# Shaping a minibinder for a Fis family transcriptional regulator

## The binding surface

The surface covered by the binder is made mostly of loops, mixing nonpolar side chains with positively charged ones. It belongs to the target, a Fis family transcriptional regulator from Bacillota, possibly represented here by a single domain.

Target sequence: MKGAHRIIVESKKIRYDFTIRRNITILTGDSGSGKTVLIDFIRDYRRYGTDSGIVVSCDLPCRTLDSEDWERQLEGISGSIIFIDEGSRFLASKKFAELALKSDNYFVLATREKLPMLPYSVREIYGFRESGKFHEAKQKYNEIYNLY

Starting binder, 73 residues: MKKYSRNELMLRLARFAEDLYADDDPDIYVYPQYENGKAIGLGMYDKNSDSPEIFTDEQIEELLKEYKEYKKQ

In silico complex, binder last:
């Protein structure tokens, strides 16, 4: 499915707001940049819904993929935005690259690795920076921005 | 005038080439090719094609020349 997909993920204290347009997106940055927090938010929202204290807003389902049995999980997912953390060794595999490129899912990969088997657009390489306060409740805006 | 590492330069060349050739089509993009963590070339991916096109060394050298002129203005 074509088009831009805006993704808003927020708690009382932290907000993420970015748009993807391509099948593969890279979120990169140093330790403490907020990559893992974003993915944990999505996992918690999917598990507990509004009870998580997290709100995820997107026109497509947002979900995560576990490293164990990732291939079978992927077979059961379509039309979704799949967030994957850098601790997932399968990201560098040829098998993942082949499946991801043929998939009808979007992939958002939180990684500093080069992923030599997976072509991806540099337009979809994003970094993180803390960008002021959001609302008087002092919610932080963890800005996700194009590096290139 | 910042000097880029080889990998950083190839990422910027990939973006520059994508702007020239892919025409904002989200199914077509230019990417660096890596070997042992080093960017060794550029490819053009098309989601609707079975085979990526690989840039020759001559094409990359010409892109580098054009990129340097672009950065100077």
């Amino acid at each position: 499915m074509k088009g831009a997909h805006r993704i808003i993920v927020e708690s009382k204290k932290i907000r993420y707001d970015f748009t993807i347009r391509r099948n593969i997106t890279i979120l990169t940055g140093d330790s403490g940049s907020g990559k893992t927090v974003l993915i944990d938010f999505i996992r918690d929202y999917r598990r507990y819904g509004t009870d998580s204290g997290i709100v995820v807003s997107c026109d497509l389902p947002c979900r995560t993929l576990d490293s164990e049995d990732w291939e079978r999980q992927l077979e059961g997912i379509s039309g979704s935005i799949i967030f994957i953390d850098e601790g997932s060794r399968f990201l560098a595999s040829k098998k993942f690259a082949e499946l991801a490129l043929k998939s009808d899912n979007y992939f958002v990969l939180a990684t500093r690795e080069k992923l030599p088997m997976l072509p991806y657009s540099v337009r979809e390489i994003y970094g993180f920076r803390e960008s002021g306060k959001f609302h008087e409740a002092k919610q932080k805006y963890n800005e996700i921005y194009n590096l290139y | 005038m910042k000097k880029y590492s080889r990998n950083e330069l190839m990422l910027r060349l990939a973006r520059f080439a994508e702007d020239l050739y892919a025409d904002d089509d989200p199914d077509i993009y230019v990417y660096p090719q890596y070997e042992n963590g080093k960017a060794i070339g550029l490819g053009m991916y098309d989601k609707n094609s079975d085979s990526p096109e690989i840039f020759t060394d001559e094409q990359i050298e010409e892109l580098l020349k054009e990129y340097k002129e672009y950065k100077k203005q």

The binder's first helix lies against target V122, R123 and Y148. Its first two strands cover the area around target P119, and a loop reaches the backbone of target L101 and S103.

None of these binders has been made or tested; all structures and binding effects are predictions. Each step mutates the best design so far, called the parent, and is compared with it.

## The loop beside target R22 and the helix before it

Q: In step 1, what does P to L at position 26 do?

A: The score is essentially unchanged, so the parent stays. In this binder loop, proline only grazes target R21 and R22, whereas leucine rests against R22 and makes a backbone hydrogen bond to it. Hydrogen bonds lost at binder Y29 and K47 may offset that gain.

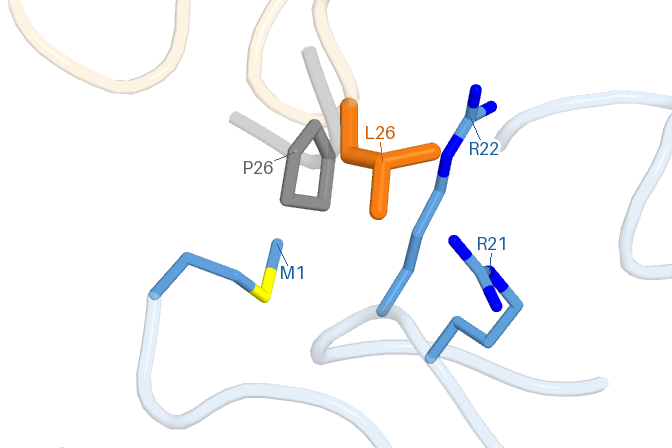
P to L at position 26, with the old side chain gray, the new one orange, and target M1, R21 and R22 blue. Here and below, any dashes link polar atoms that lie close in one sampled model; the description keeps to bonds found in a majority of the models.

Q: Step 2 combines E to Y at position 18 with P to I at position 32. What follows?

A: The modelled interface deteriorates sharply. On the parent's helix, E18 forms salt bridges with target R22 and R123 and a hydrogen bond with S121, while binder P32, on the first strand, just brushes target V122. The variant cannot be placed reliably. Losing an acid that serves both arginines is a plausible cause, but neither mutation is isolated.

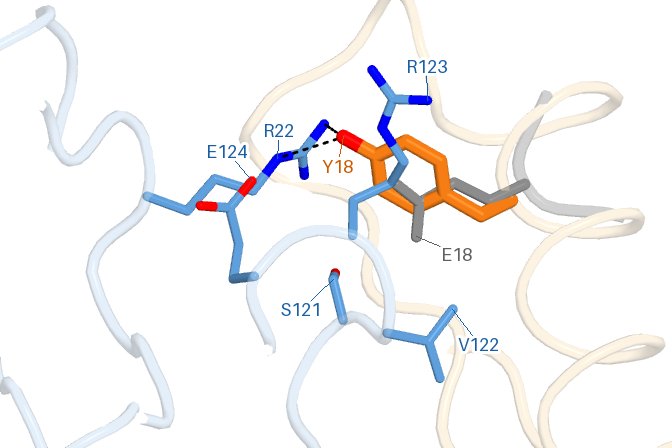
E to Y at position 18, near target R22, S121 and R123.

## The first strand

Q: How does Y to S at position 31 fare in step 3?

A: It is expected to hurt. Tyrosine lies against target P119; serine still touches it and adds a hydrogen bond to the target Y120 backbone, but binder R15, Y29 and Y34 lose contacts. Aromatic rings sit well against proline, and a small hydroxyl side chain probably cannot replace that broad face.

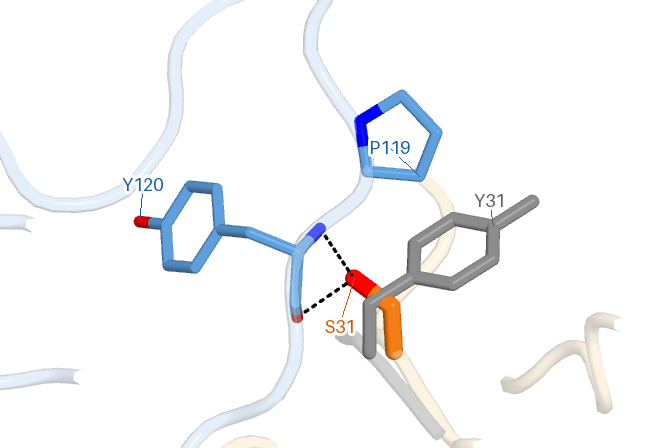
Y to S at position 31, beside target P119 and Y120.

Q: What about Y to Q at position 29, in step 4?

A: This variant is inferior by the score. Like tyrosine, glutamine lies along target P119, Y120 and S121 and bonds to the P119 backbone, but it exchanges a hydrogen bond to target N23 for one to R22. Binder K47 also loses its hydrogen bonds. A rigid ring may fill this site better than a flexible amide.

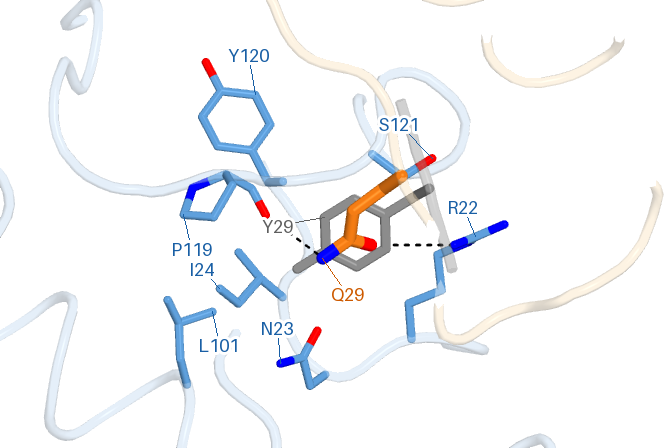
Y to Q at position 29, among target R22, N23, P119, Y120 and S121.

Q: Step 5 makes Y to I at position 34. What is the effect?

A: Predicted binding stays about level, and the parent is kept. Tyrosine leans on target K114, while isoleucine meets target P116 instead, apparently an even trade of neighbouring contacts.

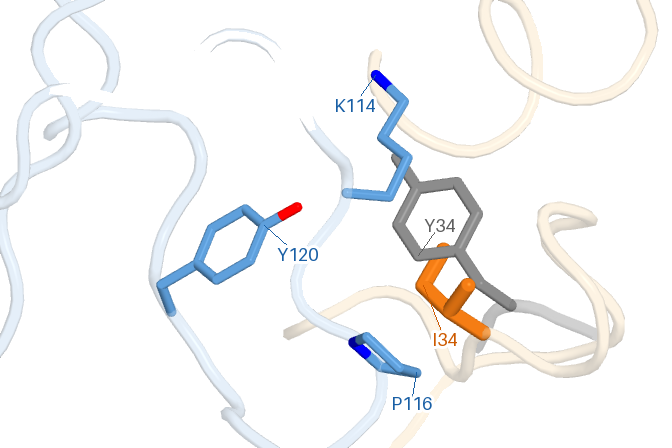
Y to I at position 34, with target K114, P116 and Y120.

Q: What comes of step 6, D to I at position 19 plus Y to R at position 29?

A: The result is expected to be a weaker binder. On the helix, isoleucine touches target R123 but cannot keep aspartate's salt bridge to it. Arginine at binder position 29 retains tyrosine's partners, although binder K47 loses its hydrogen bonds. The missing acid, the missing ring or added positive charge near the target's arginines could each contribute.

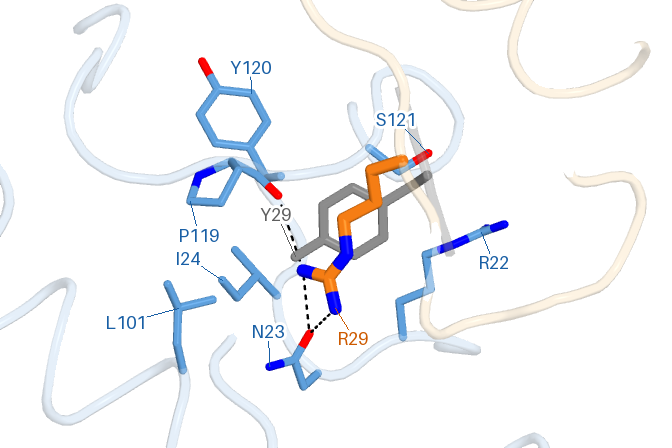
Y to R at position 29, among target R22, N23, P119, Y120 and S121.

## Around target V122, R123 and R22

Q: In step 7, how does A to V at position 14 turn out?

A: It is far inferior by the score. This helix alanine makes only glancing contact with target V122, and the valine variant has no dependable placement. A branched side chain may crowd the site or disturb the helix.

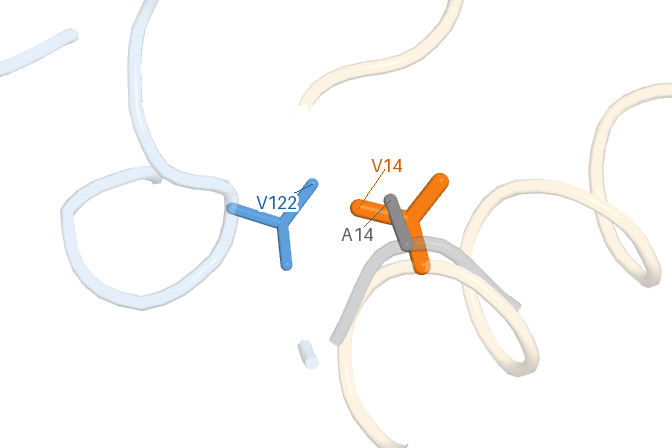
A to V at position 14, beside target V122.

Q: And A to K at position 14, in step 8?

A: This is expected to hurt badly. Alanine's light touch on target V122 again gives way to a complex too uncertain to interpret. Valine and lysine differ in chemistry but both exceed alanine in size, which suggests that space is limited.

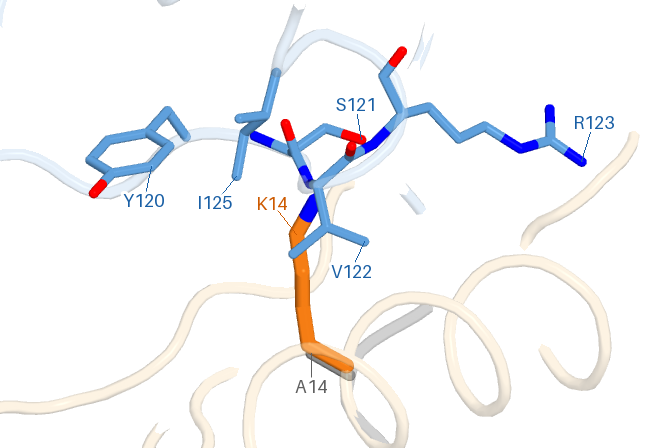
A to K at position 14, laid onto the parent's pose near target Y120, S121, V122 and R123.

Q: Step 9 pairs D to R at position 19 with P to W at position 32. What happens?

A: The modelled interface deteriorates. Binder position 19 gives up its salt bridge to target R123 and finds no lasting partner. Tryptophan reaches target K114, where proline only skimmed target V122. Charge reversal beside an arginine may outweigh the new contact, though the mutations cannot be judged separately.

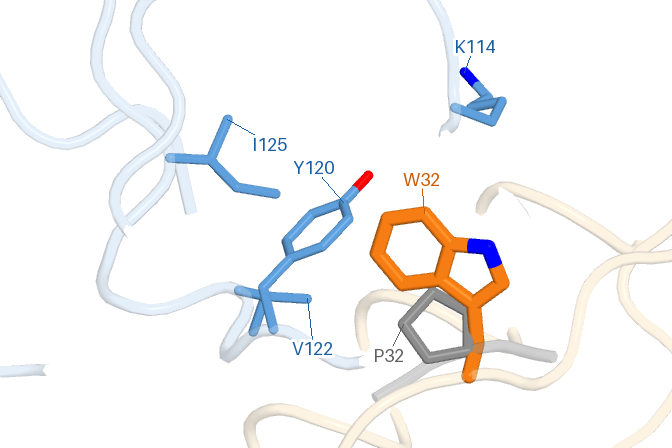
P to W at position 32, with target K114, Y120, V122 and I125.

Q: What does P to V at position 26 bring in step 10?

A: The score hardly moves, and the starting design remains the parent. Valine sits against target R22 more fully than proline does, while contacts elsewhere are both gained and lost. As with leucine, this loop position seems tolerant.

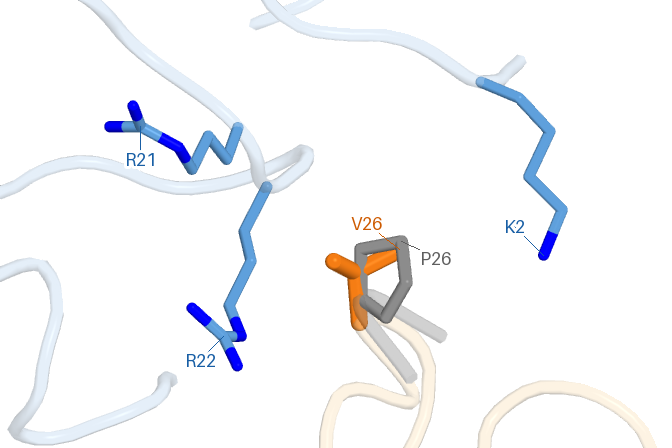
P to V at position 26, near target K2, R21 and R22.

## The strands and the target loop from K114 to Y120

Q: Step 11 makes Y to W at position 34. What is the effect?

A: The modelled interface improves greatly, and this variant becomes the parent. Tryptophan keeps tyrosine's contact with target K114, extends to P116 and hydrogen-bonds to Y120. Tyrosine and isoleucine each reach only part of this patch, so the gain probably comes from a larger ring that spans it and offers an NH donor. Elsewhere, binder A14 settles against target V122, and binder D27 and K47 reach target M1.

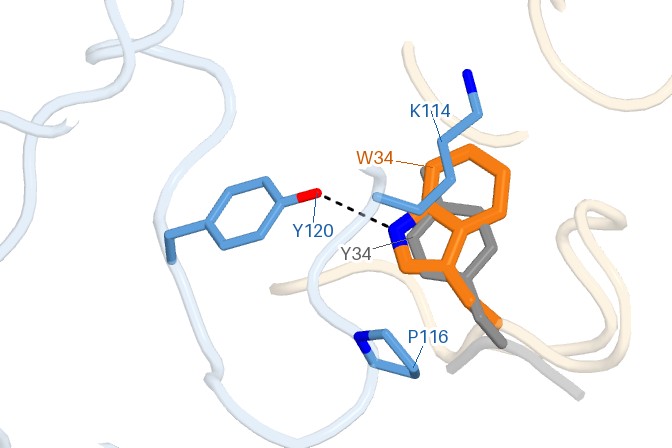
Y to W at position 34, with target K114, P116 and Y120.

Q: How does G to R at position 43 fare in step 12?

A: A weaker binder is expected. Neither residue at this second-strand position holds a contact with the target, yet binder L11 and A14 lose their fit against target V122. The effect seems indirect, perhaps because the fold has little room for a side chain here.

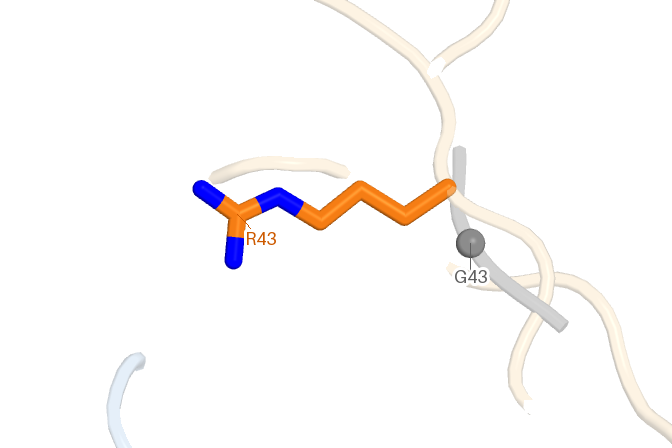
G to R at position 43, with no target residue close enough to draw.

Q: Step 13 joins D to I at position 19 with Y to S at position 31. What follows?

A: By the score, the pair is far inferior. The salt bridge from binder D19 to target R123 disappears, and isoleucine makes no consistent contact. Serine loses tyrosine's hold on target P119 and scarcely reaches Y120. Either loss could matter.

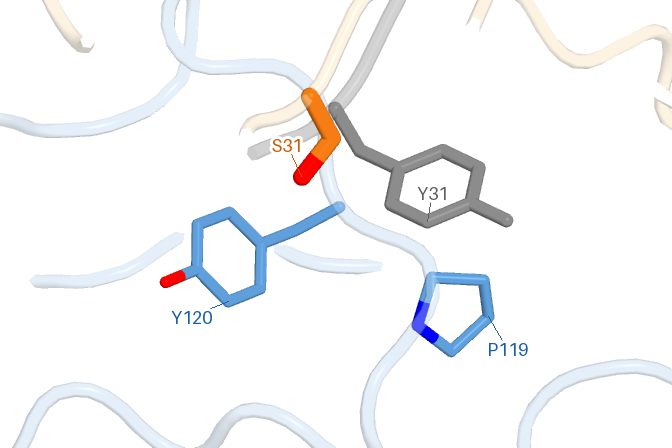
Y to S at position 31, near target P119 and Y120.

Q: What comes of step 14, D to P at position 23 plus Y to A at position 31?

A: The variant is expected to be a much weaker binder. In the binder loop, proline gains a backbone hydrogen bond to target R123, where aspartate had no regular partner, but binder D24 loses its salt bridge to that arginine. Alanine leaves target P119 and only grazes Y120. This fits a need for the ring, though the proline may share the blame.

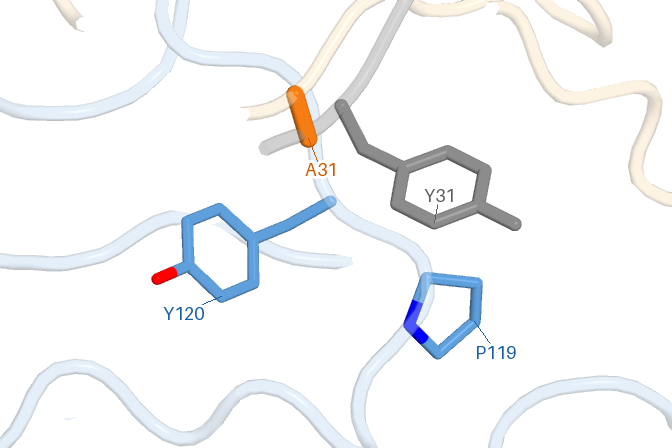
Y to A at position 31, beside target P119 and Y120.

Q: In step 15, what does V to M at position 30 do?

A: It is expected to hurt. Both residues at this first-strand position make only marginal contact with target Y120, S121 and V122, so their own contacts do not explain the result. Losses at binder L11, Y29 and K47 hint at an indirect effect.

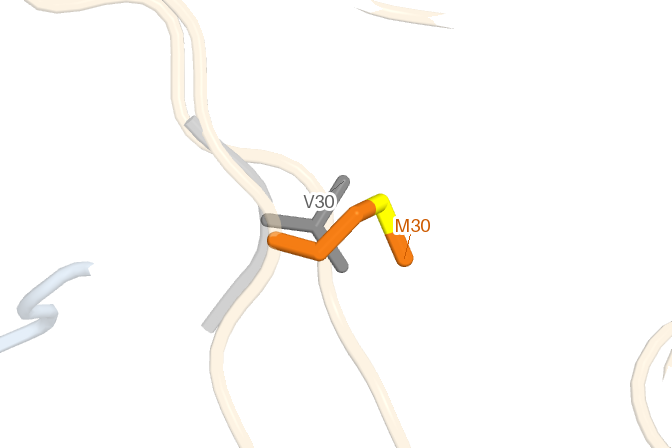
V to M at position 30, with no target residue near enough to show.

Q: Step 16 makes Y to S at position 31 alone, with binder W34 present. What happens?

A: The modelled interface deteriorates severely. Serine bonds to the target Y120 backbone but abandons tyrosine's contact with P119, and binder L11 and A14 loosen from target V122. This mutation is thus enough for a large setback without the position 19 mutation of step 13.

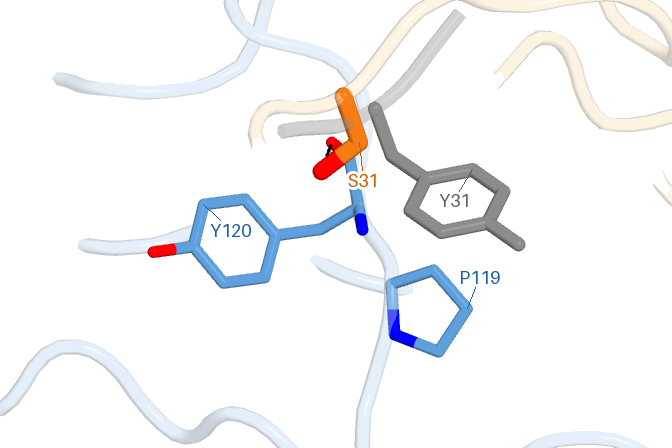
Y to S at position 31, with target P119 and Y120.

## Across the site, from target Y148 to S103

Q: Step 17 combines R to K at position 15 with K to Y at position 47. What follows?

A: The variant is superior by the score and becomes the parent. On the helix, lysine keeps arginine's contacts with target V122, R123 and the Y148 backbone, and also nestles against Y148; its positive charge remains near R123. In the binder loop, tyrosine keeps the contact with target M1 and the hydrogen bond to the S103 backbone, but drops the one to L101. Closer packing may outweigh losses such as binder D24's salt bridge, though neither mutation can be credited alone.

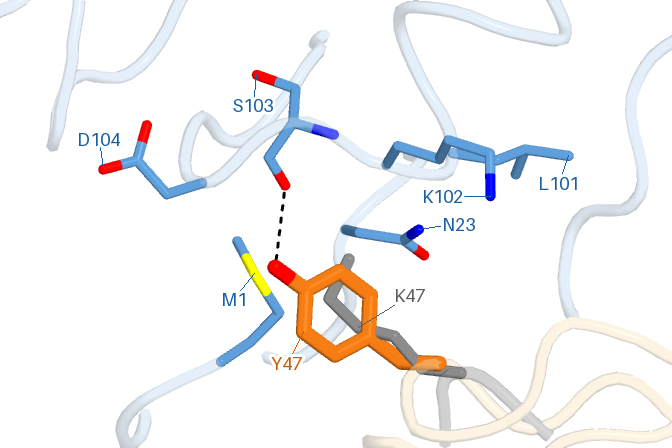
K to Y at position 47, among target M1, N23, L101 and S103.

Q: How does Y to S at position 31 fare on this parent, in step 18?

A: Much weaker binding is predicted. Serine touches target P119, as tyrosine does, and bonds to the Y120 backbone. However, the binder shifts, its L11 slipping off target V122 and its K15 off target R123. The ring may help seat the whole binder.

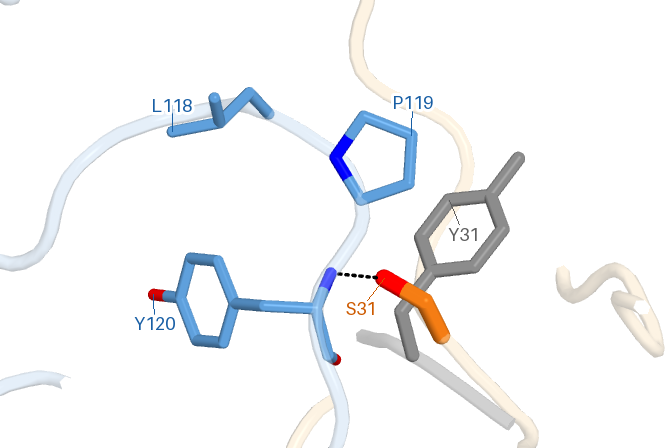
Y to S at position 31, beside target L118, P119 and Y120.

## The whole interface

The best design is that of step 17, carrying Y to W at position 34, R to K at position 15 and K to Y at position 47. It is far superior to the start by the score, and its interface is predicted with confidence.

Final binder: MKKYSRNELMLRLAKFAEDLYADDDPDIYVYPQWENGKAIGLGMYDYNSDSPEIFTDEQIEELLKEYKEYKKQ

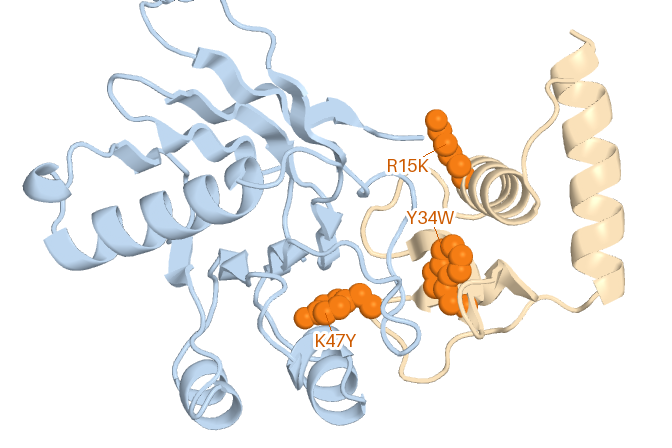
The final complex, with the target pale blue, the binder pale orange and side chains that differ from the start as orange spheres.

The predictions favor aromatic side chains along the binder's first strand: Y29 between target N23 and the P119 to S121 stretch, Y31 against target P119, and W34 spanning target K114, P116 and Y120. They also favor binder K15 and Y47 as a pair. Binder L11 and Y45 supply nonpolar contacts, though neither is varied here.

Keeping the acids at binder positions 18 and 19, facing the target's arginines, appears preferable, but that evidence comes only from paired mutations. Binder position 26 accepts proline, leucine or valine about equally.

The predictions argue against enlarging binder A14, V30 or G43, even though these touch the target lightly or not at all. They also argue against trading the rings at binder positions 29 and 31 for smaller polar side chains, even when a new hydrogen bond results.